# Design review: a 90-residue minibinder for a DUF2442 domain-containing protein

The target is a DUF2442 domain-containing protein from *Larkinella*.

Target sequence: MLHTIRKIEEVQEGHRIVCRFDEDEKRLVDLKPLLRRLDQTPVIQRLWDGNYFREVFLDDYGTLAWDNGVDFCPDVLYAHSLPFPPKNQQKKTV

Starting binder sequence: MSKELIKYFYESYLEIMEKLGFEIIGSPLFHKILEIMEENKDKEIEEVVELVKEAIEEKVKLLGLDKSENYEKLIEEMKKLVREVLKASQ

In silico complex, binder last:
Amino acid sequence: MLHTIRKIEEVQEGHRIVCRFDEDEKRLVDLKPLLRRLDQTPVIQRLWDGNYFREVFLDDYGTLAWDNGVDFCPDVLYAHSLPFPPKNQQKKTV
Amino acid sequence: MSKELIKYFYESYLEIMEKLGFEIIGSPLFHKILEIMEENKDKEIEEVVELVKEAIEEKVKLLGLDKSENYEKLIEEMKKLVREVLKASQ
Repeated sequence: MLHTIRKIEEVQEGHRIVCRFDEDEKRLVDLKPLLRRLDQTPVIQRLWDGNYFREVFLDDYGTLAWDNGVDFCPDVLYAHSLPFPPKNQQKKTV
Repeated sequence: MSKELIKYFYESYLEIMEKLGFEIIGSPLFHKILEIMEENKDKEIEEVVELVKEAIEEKVKLLGLDKSENYEKLIEEMKKLVREVLKASQ
């Protein structure tokens, strides 16, 4: 595994989570694109409920999990994340 | 099990899950499978393959994915991979 999550820093509105990955790298993970791609089974659909989403915890192996059994790979979460706080991205921003 | 074999196993696991449309199934199942294999290394290979199959089935059913198009192929590909890794670990 290339990445692990060491800490959940903050659960934001809109299904975003600020996480510390390996080497203290802080990133904003956006779960919406991941949730949209998935089969919308009742278990998976529950994560759309913001109150339930906030019950996320860090599992023993360094990923995000919920007590109904939904989890992810930390490498997938990293790929759906941005540096946090946001850096000046040129357009380049530019 | 060597670190190199575990790396091969993990990379192959991810490839199978992505290819067959099960990429939602995250790394906790992989670690459960490793635990089963380590705890049962004194058993016959096919017995361990069945225990791993049961863990995969449990996770797939928990998520409501047991009616998914490639479910049977997922089981077969995972059994082949686990069998391969167990043989290599002997």

Structures and outcomes here are all computed: each verdict rests on how a structure prediction model rates the interface, not on a laboratory measurement, and real binding remains unknown.

## Round 1: L63K and G64S

Looking at L63K with G64S, the predicted binding verdict is strongly unfavorable, and the starting design stays the running best. Leu63, on the binder's third helix, packs against the target's Val70, while its backbone hydrogen-bonds to Thr41. Gly64, in the loop just after, makes only slight contact with Thr41. With both substitutions, the model no longer places the binder reliably. A likely reason is that lysine brings a charge to a spot where leucine met a greasy valine.

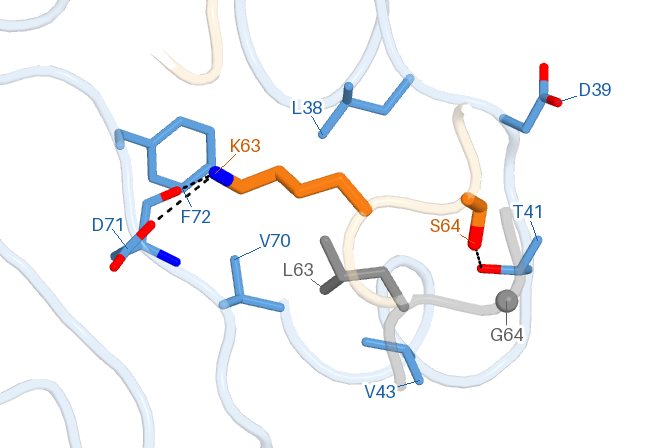
L63K and G64S near the target's Thr41 and Val70, with the old side chains gray, the new ones orange and the target's residues blue. Here and below, any dashes link polar atoms that lie close in one sampled model; the text follows the consensus of the predictions, so the two can differ.

## Round 2: Y10A and K59P

Per the run, Y10A with K59P appears to compromise predicted binding badly, so neither is kept. Tyr10, on the first helix, packs on the target's Met1 and hydrogen-bonds to Asp75. Lys59, on the third helix, forms a salt bridge with Asp71 and a side-chain hydrogen bond to the backbone of Gly69. The altered binder has no dependable placement. Proline fits poorly inside a helix, which may contribute, but the pair cannot be separated.

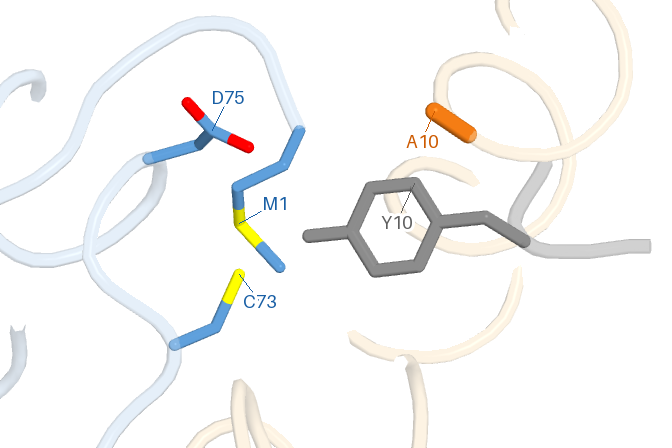
Y10A beside the target's Met1, Cys73 and Asp75.

## Round 3: G26A and S27A

In simulations of the complex with the target, the G26A and S27A variant is predicted to bind less favorably than the running best, which stands. Gly26, in the loop before the second helix, loses its backbone hydrogen bond to the target's Asp71. At the start of that helix, residue 27 gives up Met1, keeps Cys73 and gains Pro74. Nearby, Ile24 and Pro28 pick up contacts too, so the contacts alone do not settle why the prediction falls.

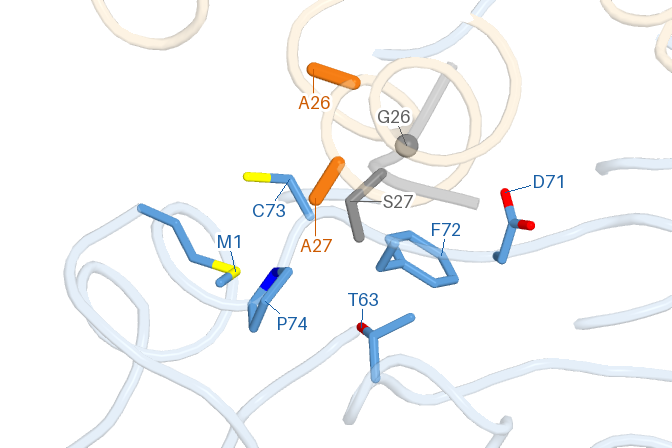
G26A and S27A near the target's Met1, Asp71, Cys73 and Pro74.

## Round 4: L62A and L65I

Per the model, L62A with L65I probably lowers affinity for the target by a wide margin; the running best is unchanged. Leu62, on the third helix, lightly touches the target's Val43, Asn68 and Gly69, and alanine loses that touch. Leu65, in the following loop, packs on Asp39 and Thr41, whereas isoleucine only grazes Thr41. The binder also shifts, and Tyr10, Ser27 and His31 lose packing. Alanine's smaller greasy surface may play a part, though the two changes are not isolated.

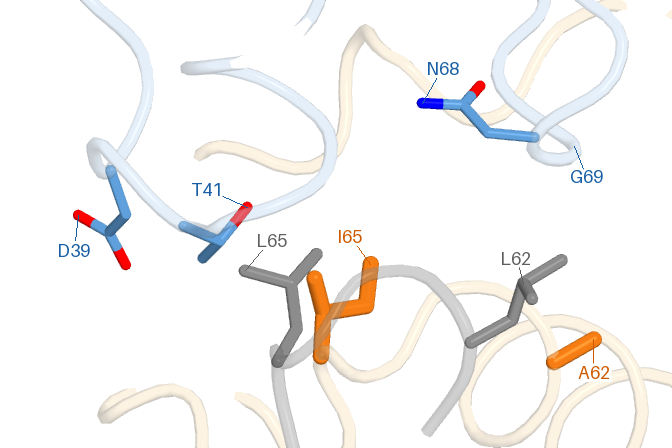
L62A and L65I near the target's Asp39, Thr41, Asn68 and Gly69.

## Round 5: L65R

Looking at L65R, the predicted binding verdict is unfavorable, and leucine stays. This time the substitution stands alone. Arg65 gives up leucine's packing on the target's Asp39 and Thr41 and makes only faint contact with Leu38. No salt bridge to Asp39 appears. The likely cost is trading a compact greasy side chain for a long charged one that finds no partner.

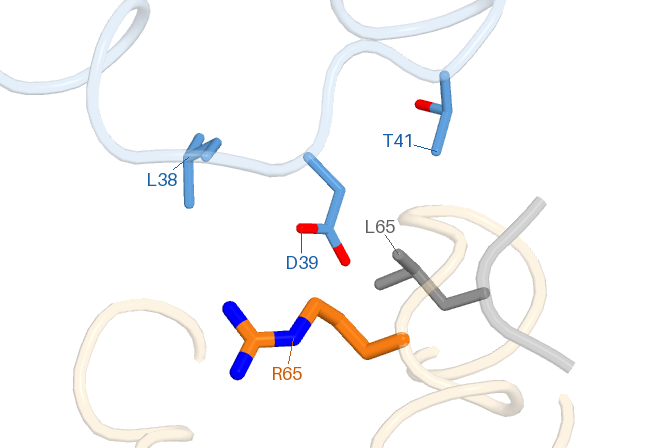
L65R near the target's Leu38, Asp39 and Thr41.

## Round 6: P28A and S68R

Per the run, P28A with S68R appears to be neutral for predicted binding, and neither is carried forward. On the second helix, Ala28 loses proline's packing on the target's Thr63 but gains a backbone hydrogen bond to Asp71. In the loop after the third helix, Arg68 forms a salt bridge with Asp39 and hydrogen-bonds to the backbone of Arg37. Gly26 loses its bond to Asp71 and Leu65 its packing on Asp39, so gains and losses may offset each other.

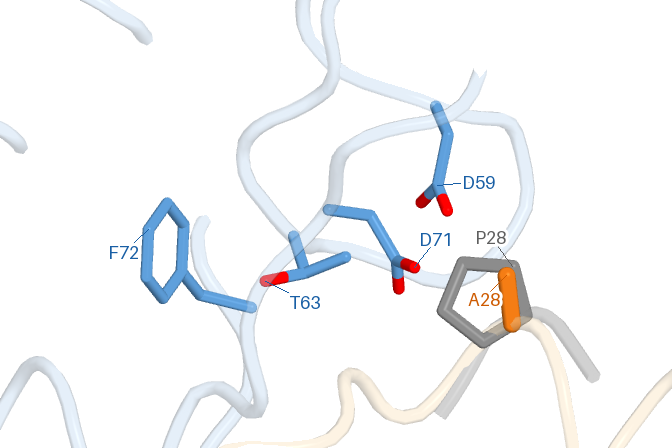
P28A near the target's Thr63 and Asp71.

## Round 7: S27L and P28S

In simulations of the complex with the target, the S27L and P28S variant is predicted to bind more favorably than the running best and replaces it. Leu27 now packs on the target's Met1, Tyr61, Thr63, Cys73 and Pro74, where serine reached only Met1 and Cys73. Ser28 swaps proline's packing for hydrogen bonds to Asp71 from both backbone and side chain. Leucine's larger greasy surface plausibly helps, but the two arrive together.

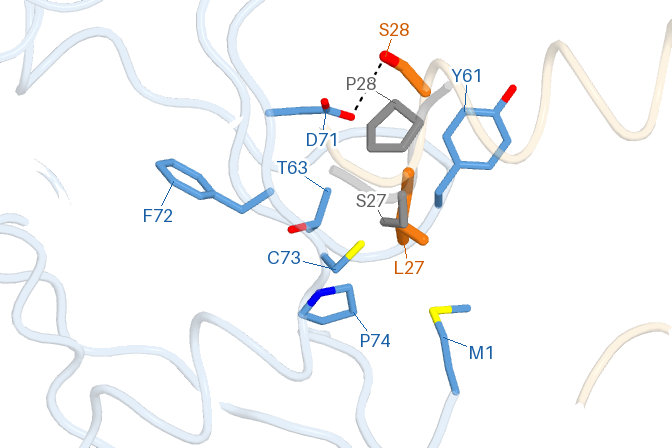
S27L and P28S near the target's Tyr61, Thr63, Asp71, Cys73 and Pro74.

## Round 8: Y10Q and L63S

Per the model, Y10Q with L63S probably does not alter affinity for the target, and the running best is retained. Gln10 loses tyrosine's contacts with the target's Met1, Cys73 and Asp75. Ser63 gives up Val70 and the bond to Thr41, keeping only light contact with Leu38 and Ile44. The binder settles in a shifted position, where Ile24 and Gly26 gain backbone hydrogen bonds to Cys73 and Asp71. Those gains may make up for the losses.

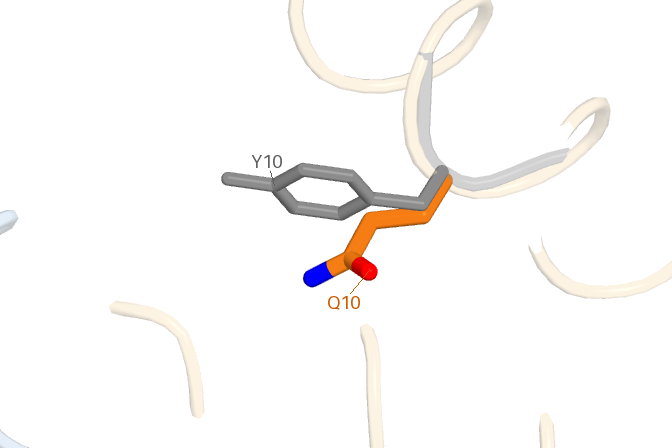
Y10Q with the old binder laid onto the new pose, where no target residue lies close enough to be drawn.

## Round 9: H31M and K59Q

Looking at H31M with K59Q, the predicted binding verdict is favorable, and both enter the running best. Met31, on the second helix, packs on the target's Tyr61 just as histidine did. Gln59 keeps the side-chain hydrogen bond to the backbone of Gly69. Elsewhere, Tyr10 trades Met1 for Leu2, Leu62 gains Gly69, and Gly26 loses its bond to Asp71. These mixed changes do not clearly explain the improvement.

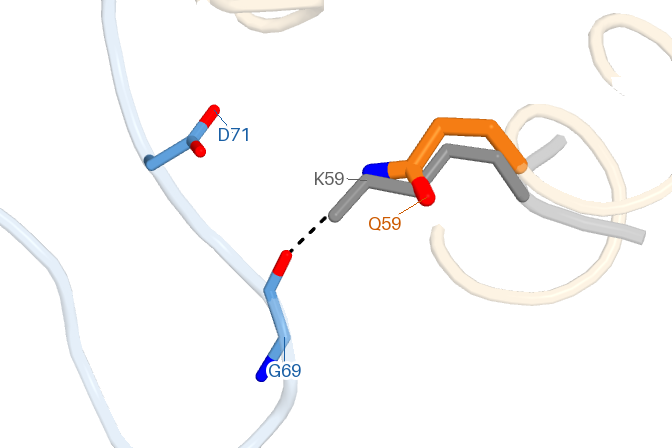
K59Q near the target's Gly69 and Asp71.

## Round 10: S68N

Per the run, S68N appears to boost predicted binding, and it joins the running best. The change is made alone, so the gain belongs to it. Serine and asparagine both hydrogen-bond to the target's Asp39 from this loop. Both are polar and uncharged, and the listed contacts do not show why asparagine comes out ahead.

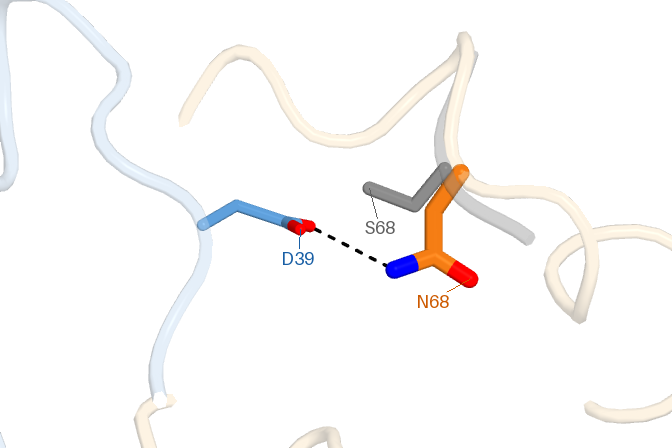
S68N beside the target's Asp39.

## Round 11: I24A, I25L and Q59K

In simulations of the complex with the target, the I24A, I25L and Q59K variant is predicted to bind more favorably than the running best, and all three are carried forward. In the loop before the second helix, Ala24 keeps the target's Ile44 and Phe72 but releases Leu38 and Val70. Leu25 barely meets Asp71, much as isoleucine did. Lys59 restores the salt bridge with Asp71 and bonds to the backbone of Gly69. That opposite-charge pairing is a plausible contributor, not a proven one.

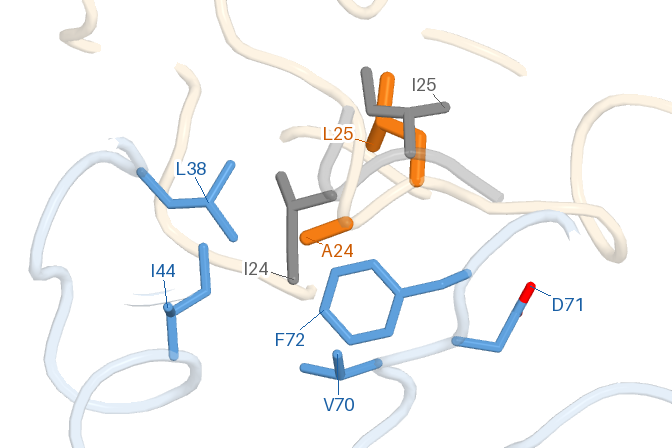
I24A and I25L near the target's Leu38, Ile44, Val70, Asp71 and Phe72.

## Round 12: G21Q and S28K

Per the model, G21Q with S28K probably does not alter affinity for the target, so the running best stays. Gln21, in the loop after the first helix, packs on the target's Arg37 and hydrogen-bonds to its backbone. Lys28 loses serine's side-chain bond to Asp71 but packs on Asp59, Tyr61 and Asp71. Lysine's positive charge suits this acidic patch, yet the added contacts bring no predicted gain.

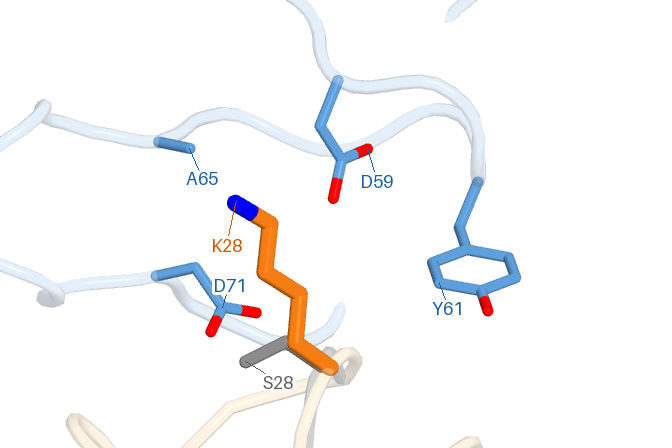
S28K near the target's Asp59, Tyr61 and Asp71.

## Round 13: L25N and L65K

Looking at L25N with L65K, the predicted binding verdict is unfavorable, and neither is kept. Residue 25 only brushes the target's Asp71 before and after. Lys65 holds on to Asp39 but loses leucine's packing on Thr41 and Ile44. The loss of greasy contact at 65 is the likelier reason, although the pair is not separated.

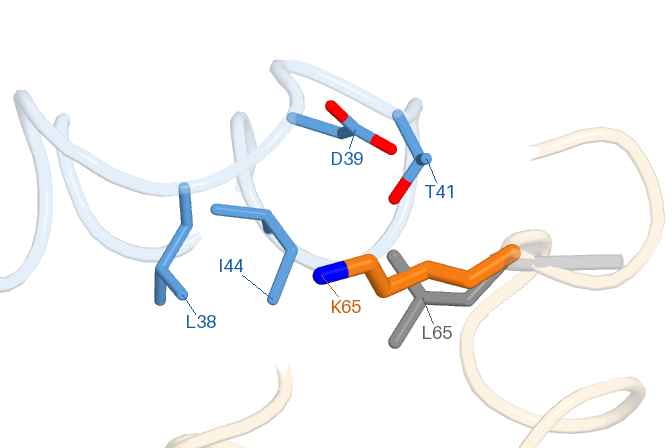
L65K near the target's Asp39, Thr41 and Ile44.

## Round 14: K7G, Y10E and S28R

Per the run, K7G, Y10E and S28R together appear to be neutral for predicted binding, and none is carried forward. On the first helix, Gly7 drops a faint touch on the target's Met1, and Glu10 replaces tyrosine's packing and its bond to Asp75 with a hydrogen bond to Met1's backbone. Arg28 forms a salt bridge with Asp59 and packs on Asp71. That new charge pairing may balance what is lost at residue 10.

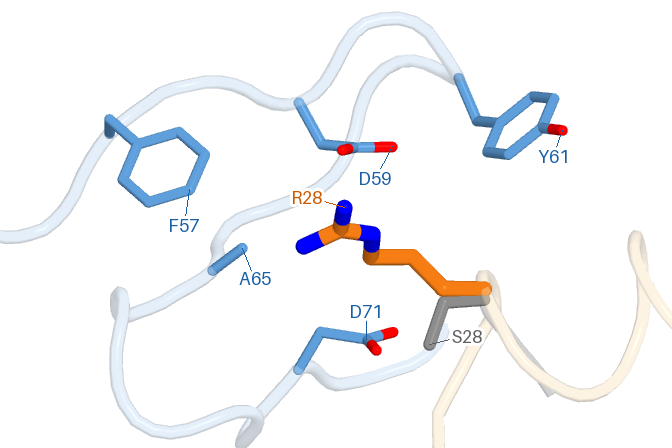
S28R near the target's Asp59 and Asp71.

## Round 15: Y10R and L65Q

In simulations of the complex with the target, the Y10R and L65Q variant is predicted to bind less favorably than the running best, which holds. Arg10 forms a salt bridge with the target's Asp75 but loses Cys73. Gln65 hydrogen-bonds to Asp39 and still packs on Ile44, but no longer on Thr41. Replacing greasy leucine with a polar side chain may be costly, though Arg10 could share the blame.

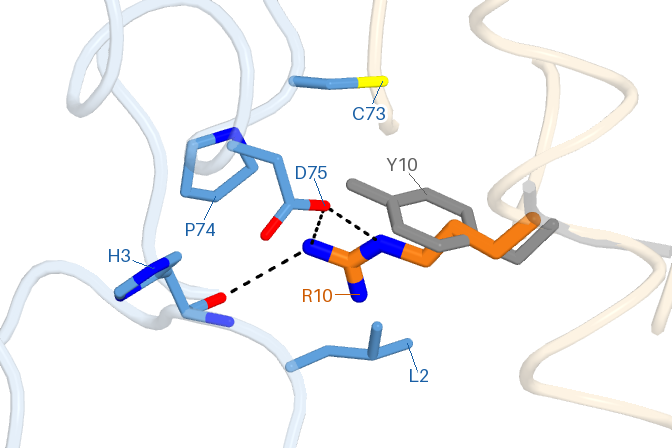
Y10R near the target's Leu2, His3, Cys73 and Asp75.

## Round 16: L25F and L27V

Per the model, L25F with L27V probably lowers affinity for the target by a large amount, and both are dropped. Phe25 touches the target's Asp71 as lightly as leucine did. Val27 keeps Tyr61, Thr63 and the backbone bond to Asp71, but loses Cys73 and Pro74. Valine's smaller side chain may leave that area underfilled, though phenylalanine's share is unknown.

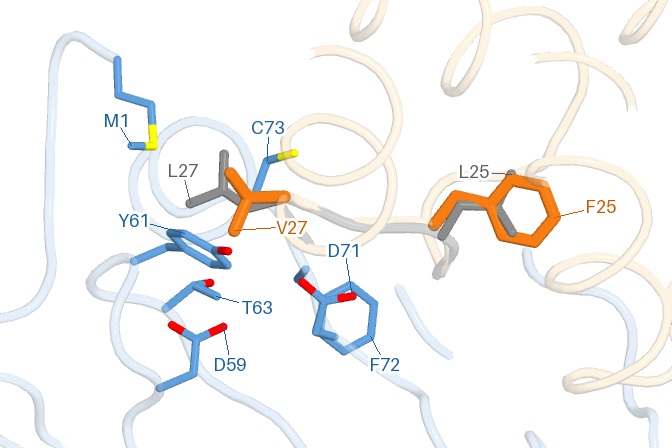
L25F and L27V near the target's Tyr61, Thr63, Asp71 and Cys73.

## Round 17: L14I and L27N

Looking at L14I with L27N, the predicted binding verdict is neutral, and the running best is unchanged. Ile14, on the first helix, keeps the target's Cys73 and exchanges Asp75 for Val76. Asn27 loses Tyr61 but retains Thr63, Cys73, Pro74 and the backbone bond to Asp71. Keeping most of those contacts may explain why a polar side chain is tolerated here.

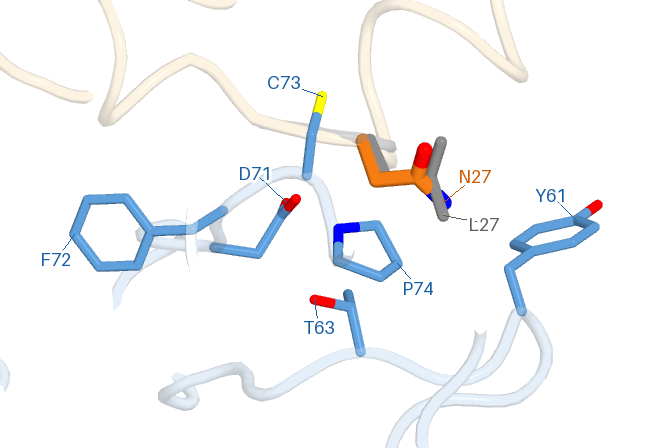
L27N near the target's Tyr61, Thr63, Asp71, Cys73 and Pro74.

## Round 18: E18R

Per the run, E18R appears to be neutral for predicted binding, and it is not adopted. Glu18, on the first helix, makes a backbone hydrogen bond to the target's Arg37; Arg18 makes no steady contact. Two like charges would not attract, yet the prediction hardly moves, so this contact seems dispensable.

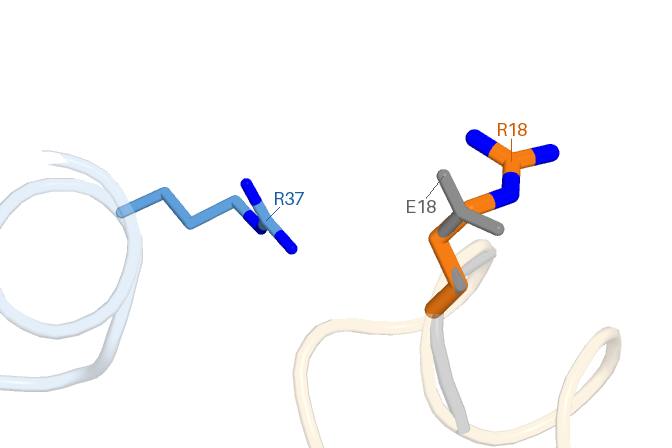
E18R near the target's Arg37.

## The overall best

The best design is the one reached in round 11, carrying I24A, I25L, S27L, P28S, H31M and S68N, with Lys59 as at the start. It is predicted to bind far better than the starting design.

Final binder sequence: MSKELIKYFYESYLEIMEKLGFEALGLSLFMKILEIMEENKDKEIEEVVELVKEAIEEKVKLLGLDKNENYEKLIEEMKKLVREVLKASQ

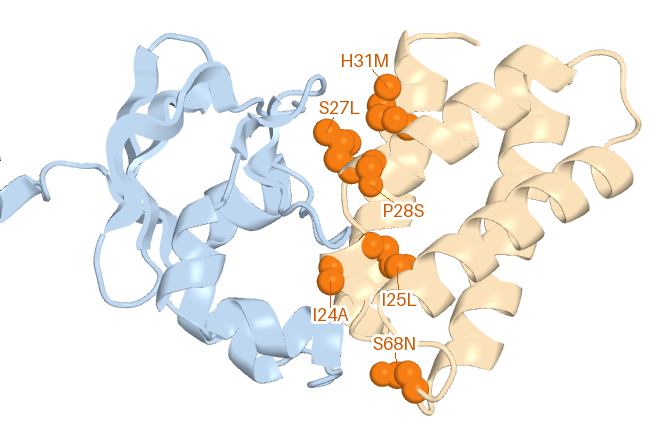
The whole final complex, with the target pale blue, the binder pale orange and the side chains that differ from the start shown as orange spheres.

## What this target wants from a binder

The predictions favor a greasy side chain at binder position 65, against the target's Asp39, Thr41 and Ile44. Arginine alone weakens the prediction there, and isoleucine, lysine and glutamine all appear in weaker variants. At 27, leucine covers Tyr61, Thr63, Cys73 and Pro74 well. Alanine and valine occur in weaker pairs, while asparagine appears in a neutral one.

At 59, lysine suits Asp71 and Gly69. Glutamine also appears in an improved variant, but proline is best avoided in this helix. Position 28 is permissive: serine, alanine, lysine and arginine all occur in variants that hold or improve the prediction. At 68, asparagine has the clearest support, since it improves the prediction alone.

Leu63 is best kept away from lysine, though serine is tolerated in one pair. Tyr10 makes good contacts without being clearly essential, and residue 18 can change freely to arginine. Above all, the predictions favor keeping the greasy contacts before adding charge: new salt bridges at 10, 28 and 68 bring no clear gain.